# Fitting a nanobody to RsfS

The nanobody covers a patch of the bacterial ribosomal silencing factor RsfS where hydrophobic strand residues lie beside a helical stretch bearing aromatic and acidic side chains. All structures and effects described here are computed, and none comes from a binding experiment.

Target sequence: MTEDVARGDHTLAVSRMLAQRAAELLLEKKCEDVKILDVHGLTSATSFFVIATADSERKAEAAYEHVVEELKHEDERPLHVEGGESLHWVLIDYFDVVVHVFMPDERRFYDLESLWADAPVTEVEPPPDA

Starting nanobody: EVQLVESGGGLVQAGGSLRLSCAASGFLFFLLPFGWYRQAPGKQRVVVASINAVDKTNYPDSVKGRFTISRDNAKNTVYLQMNSLKPEDTAVYYCAKIINVNGDADHWGQGTQVTVSS

Numbering runs sequentially along each chain, without an antibody scheme. Changes are always in the nanobody, whose binding loops are CDR1, CDR2 and CDR3. Each variant is made from and compared with the reference, the best design so far.

## CDR3 and its neighbouring loops

True or false: with p.Ile99Leu and p.Asn100Thr, the nanobody no longer binds as well as the starting design?

True, it is predicted to bind less well. In the reference, Ile99 grazes target Tyr110 and Asn100 rests against target Glu106. The variant has no reliable placement on RsfS, so contacts cannot explain the loss.

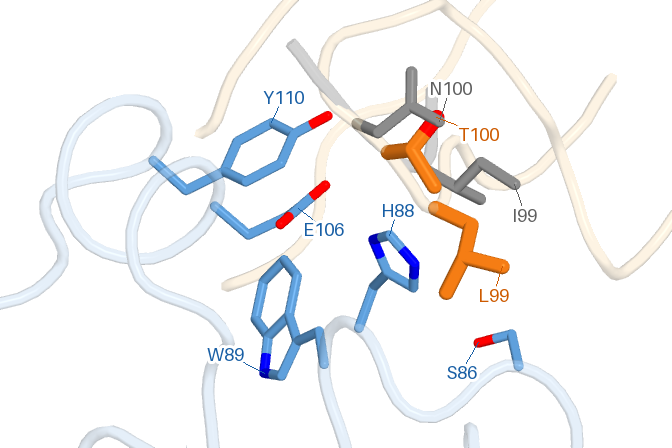
The changes p.Asn100Thr and p.Ile99Leu, with old side chains gray, new ones orange, and target residues, including His88, Glu106 and Tyr110, blue. In every panel, a dashed line is a polar contact in that particular model; the description keeps to bonds found in a majority of the models.

Gain, loss or no change from p.Ile99Leu, p.Asn100Thr and p.Val101Ala?

A predicted loss. Binder Val101 lies against target Asp105 and Phe109, and alanine offers them less surface. However, the binding mode is again uncertain, and the other two changes already lose without it, so alanine cannot be singled out.

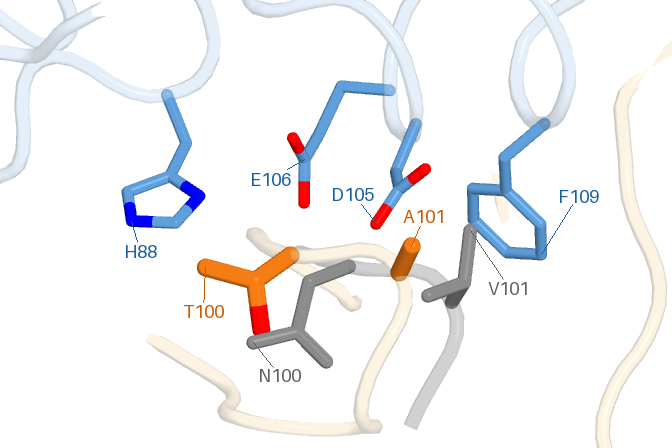
The changes p.Val101Ala and p.Asn100Thr with target His88, Asp105, Glu106 and Phe109.

Is the variant with p.Phe27Pro, p.Ala53Leu and p.Val101Ile going to bind worse?

Yes, worse in the prediction. Proline removes the ring that meets target His80 and Asp93, while the other changes add bulk near target Leu115 and Phe109. Lost packing and crowding are both plausible, but no dependable structure separates them.

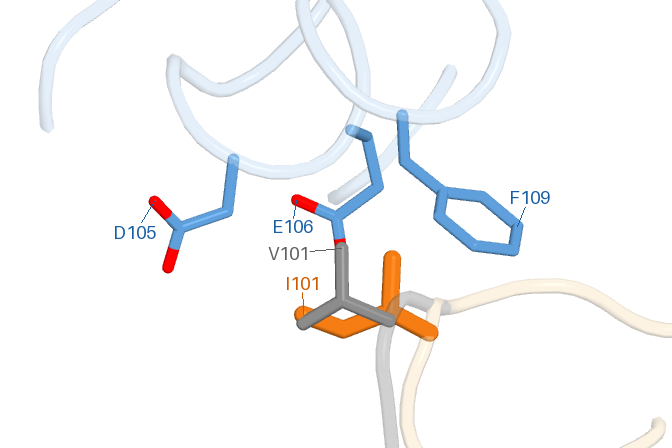
The change p.Val101Ile with target Asp105, Glu106 and Phe109.

True or false: p.Leu31Val, p.Asn100Thr and p.Val101Ala together weaken binding?

False; predicted binding is far better, and this variant becomes the reference. Val31 keeps leucine's contact with target Leu112 but gives up Phe49. Thr100 meets target His88, whereas asparagine met Glu106. Ala101 still touches target Asp105 and Phe109 and adds a backbone hydrogen bond to Glu106.

Smaller side chains may let the loops settle closer. Both CDR3 changes lost earlier alongside binder Leu31 and Leu99, so their value seems to depend on their neighbours.

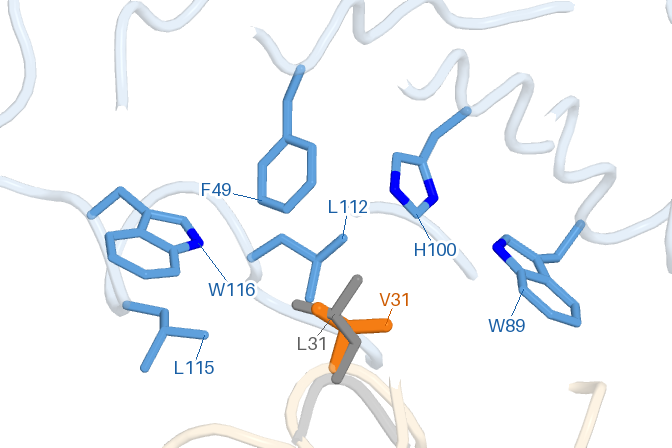
The change p.Leu31Val amid target Phe49, Trp89, His100 and Leu112.

## CDR2 and the acidic rim

Gain, loss or no change from p.Leu32Phe, p.Val54Lys and p.Thr100Asn?

A large predicted loss, with no trustworthy placement. In the reference, Leu32 touches target Trp89, Val54 sits against target Asp111, Ser114 and Leu115, and Thr100 meets target His88. Lysine could in principle pair with Asp111, but the larger side chains may not fit, and asparagine may forfeit the His88 contact.

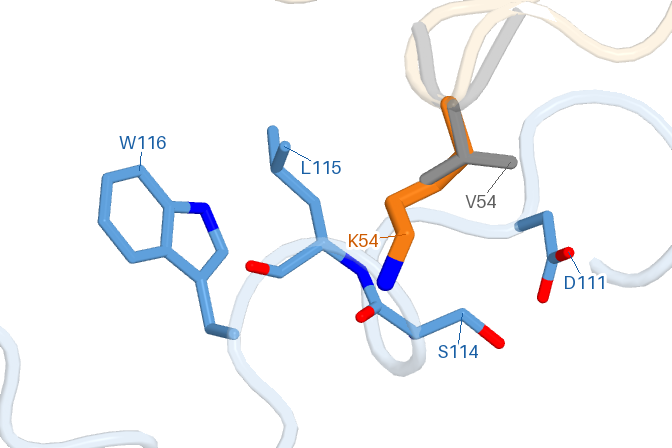
The change p.Val54Lys, overlaid on the earlier design's pose, with target Asp111, Ser114 and Leu115.

Will the variant with p.Ala53Met, p.Thr100Tyr and p.Asp106Lys bind worse?

Yes, it is expected to bind far worse. Binder Asp106 lies near the like charge of target Glu82, so lysine looks attractive on paper. Any benefit may be outweighed by the bulk of tyrosine beside target His88 or methionine beside target Leu115, though the modelled complex is too uncertain to tell.

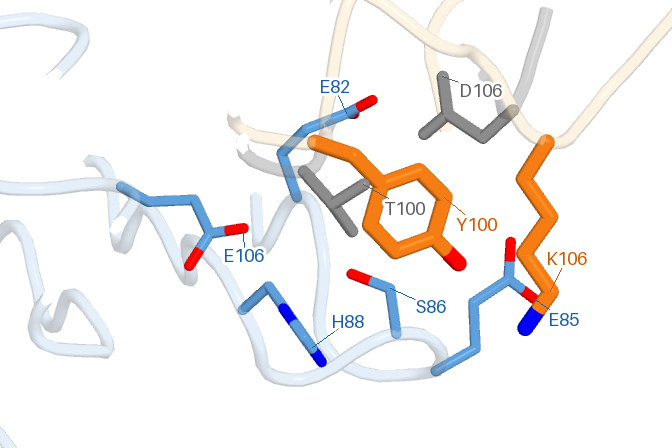
The changes p.Thr100Tyr and p.Asp106Lys with target Glu82, His88 and Glu106.

## CDR1 and the hydrophobic patch

True or false: with p.Pro33Ile and p.Asn52Ser, binding falls short of the reference?

True, by a wide predicted margin. Binder Pro33 nestles against target Phe109 and Tyr110, and binder Asn52 hydrogen-bonds to the Phe109 backbone. The variant finds no convincing position. Proline's rigid ring may suit those aromatics, and serine may be too short to keep the bond.

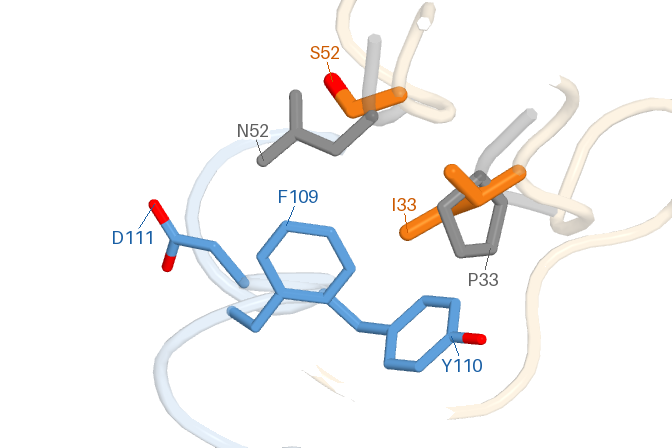
The changes p.Pro33Ile and p.Asn52Ser with target Phe109, Tyr110 and Asp111.

Gain, loss or no change from p.Val31Ile, p.Pro33Tyr and p.His107Gln?

A large computed loss. Binder His107 has no lasting contact, so suspicion falls on the enlarged CDR1 residues, which could crowd target Leu112, Phe109 and Tyr110. Without a reliable complex, that remains an inference.

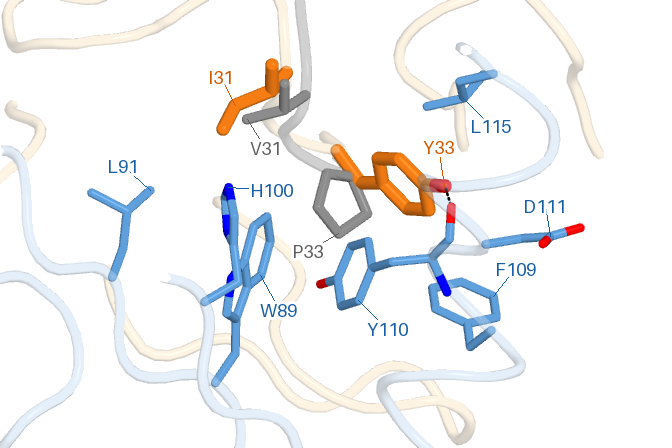
The changes p.Val31Ile and p.Pro33Tyr with target Trp89, Phe109 and Tyr110.

Is the variant with p.Phe30Tyr, p.Val31Glu and p.Val54Asn going to bind worse?

Yes, far worse as modelled. Binder Phe30 fits among target Ala45, Phe49, Leu115 and Trp116, while the two valines touch target leucines. All three replacements add polar groups, which are costly to bury without partners. That is a likely cause, although the new contacts cannot be established.

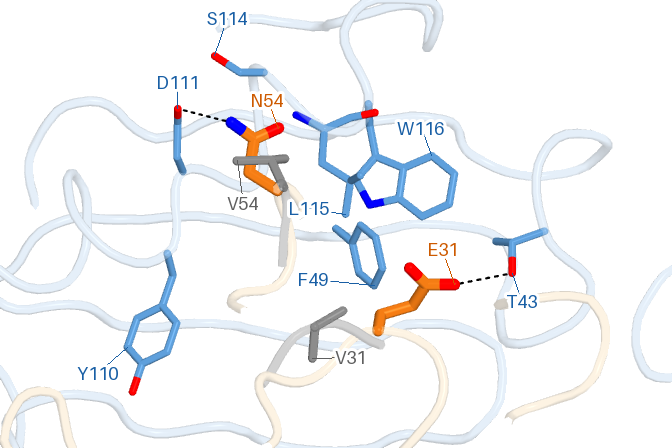
The changes p.Val31Glu and p.Val54Asn with target Phe49, Asp111, Leu115 and Trp116.

## Along the helical stretch

True or false: p.Val54Ala, p.Lys56Arg and p.Thr100Asp leave the nanobody binding less well?

True, predicted binding is far weaker. Ala54 retains only target Leu115 from valine's contacts, and Arg56, like the reference lysine, finds no steady partner. Asp100 trades target His88 for Glu106, bringing two negative charges together, and their repulsion probably contributes.

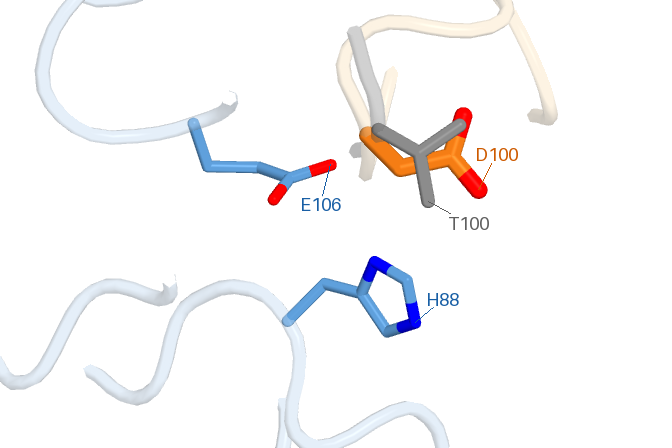
The change p.Thr100Asp with target His88 and Glu106.

Gain, loss or no change from p.Val31Phe and p.Ile98Leu?

A predicted loss. Where Val31 touches target Leu112, phenylalanine also reaches target Phe49, Trp89, Leu91 and His100. Meanwhile, binder Leu98 only brushes target Tyr110, losing isoleucine's backbone hydrogen bond to it and its packing against Phe109. Wider contact in one loop apparently fails to repay a looser fit in another.

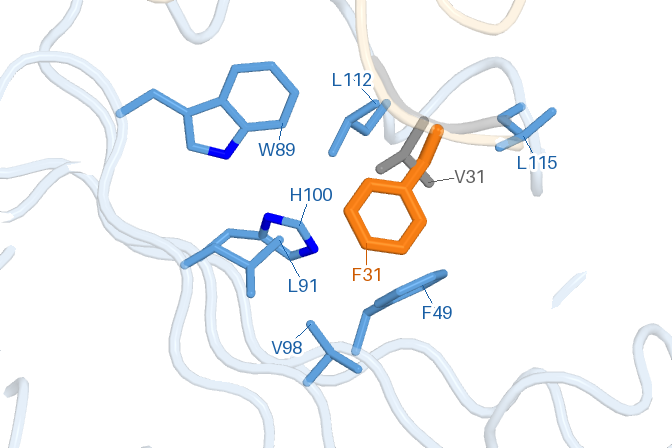
The change p.Val31Phe amid target Phe49, Trp89, Leu91, His100 and Leu112.

Will the variant with p.Val54Ala, p.Lys56Arg and p.Ile99Leu bind worse?

No, it is predicted to bind better and becomes the reference. Ala54 now touches just target Asp111, with which Arg56 forms a salt bridge. Leu99 replaces isoleucine's glancing contacts with a backbone hydrogen bond to target Tyr110. All three changes appeared in losing variants, so the credit belongs to this combination on this background.

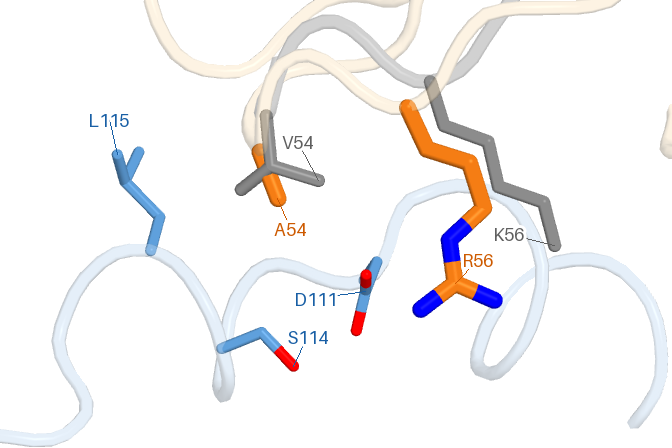
The changes p.Val54Ala and p.Lys56Arg with target Asp111, Ser114 and Leu115.

## Around the target's aromatic side chains

True or false: with p.Leu32Trp, p.Lys97Ile and p.Thr100Arg, the nanobody no longer matches the reference?

True, computed binding is far worse. Binder Leu32 and Lys97 both lean on target Trp89, and Thr100 on neighbouring target His88. Tryptophan and arginine may be too large here, and isoleucine lacks lysine's reach, but no clear binding mode emerges to confirm this.

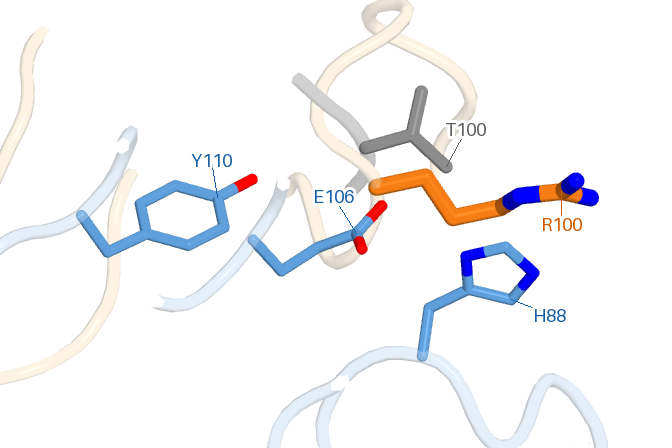
The change p.Thr100Arg with target His88, Glu106 and Tyr110.

Gain, loss or no change from p.Leu28Ile, p.Phe30Arg and p.Arg56Pro?

A large predicted loss, with the nanobody's position left uncertain. Isoleucine reshapes the side chain facing target Leu91 and Val98. Arginine puts a charge where phenylalanine met target Ala45, Phe49 and Trp116, and proline cannot keep the salt bridge to target Asp111. Any of these could hurt.

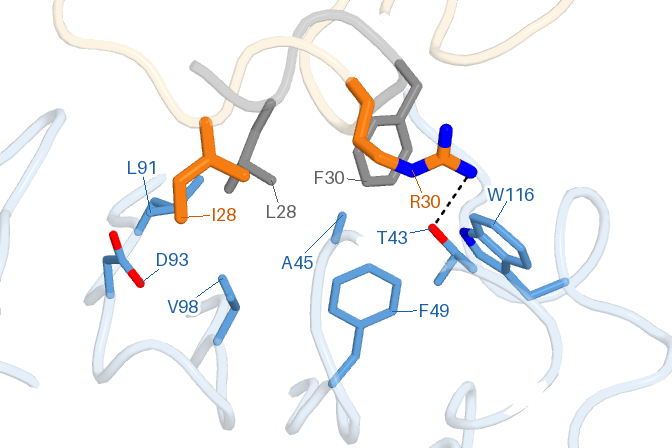
The changes p.Phe30Arg and p.Leu28Ile with target Phe49, Leu91, Val98 and Trp116.

Is the variant with p.Asn102Asp and p.Gly103Leu going to bind worse?

No, it is expected to bind better, and both changes are kept. Neither original residue makes steady contact, nor does Asp102, but Leu103 settles against target Phe109. Covering more of that ring is the likelier explanation, although neither change is tested alone.

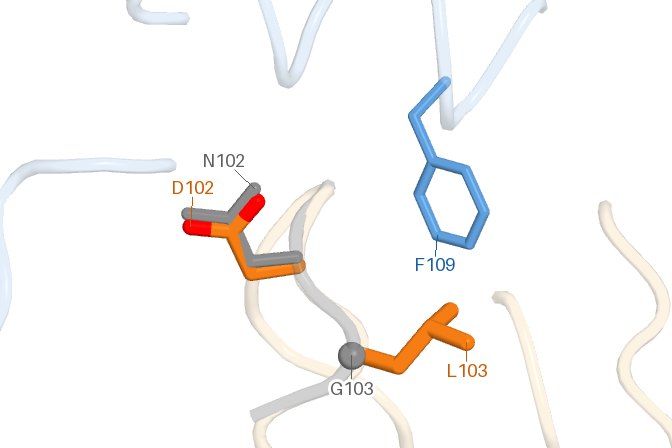
The changes p.Gly103Leu and p.Asn102Asp with target Phe109.

## The whole interface

The best design carries p.Leu31Val, p.Val54Ala, p.Lys56Arg, p.Ile99Leu, p.Asn100Thr, p.Val101Ala, p.Asn102Asp and p.Gly103Leu. It is predicted to bind far better than the start, with a confidently modelled interface.

Final nanobody: EVQLVESGGGLVQAGGSLRLSCAASGFLFFVLPFGWYRQAPGKQRVVVASINAADRTNYPDSVKGRFTISRDNAKNTVYLQMNSLKPEDTAVYYCAKILTADLDADHWGQGTQVTVSS

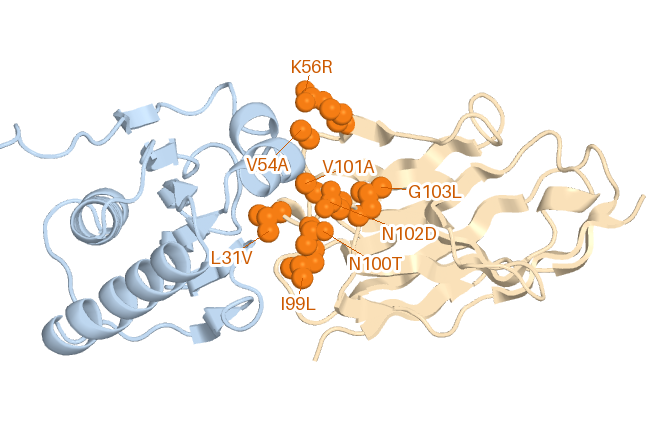
The final complex, with RsfS pale blue, the nanobody pale orange, and side chains that differ from the start as orange spheres.

What does RsfS want from a binder?

The predictions favor a hydrophobic CDR1: Leu28 on target Val98, Phe30 against target Phe49 and Trp116, compact Val31 by target Leu112, Leu32 on target Trp89, and Pro33 against target Phe109 and Tyr110. In CDR2, they favor Asn52 bonding to the target backbone and small Ala54 alongside Arg56, which pairs with target Asp111.

In the favored CDR3, nonpolar Ile98, Ala101 and Leu103 gather around target Phe109, while backbone hydrogen bonds reach target Tyr110 and Glu106. Binder Lys97 rests on target Trp89, and small, neutral Thr100 on target His88.

The predictions argue against charge at binder positions 30 and 31, large aromatics at 31 to 33, and bulky or charged residues at 100. Because every variant combines changes, these preferences are firmer for combinations than for any single residue.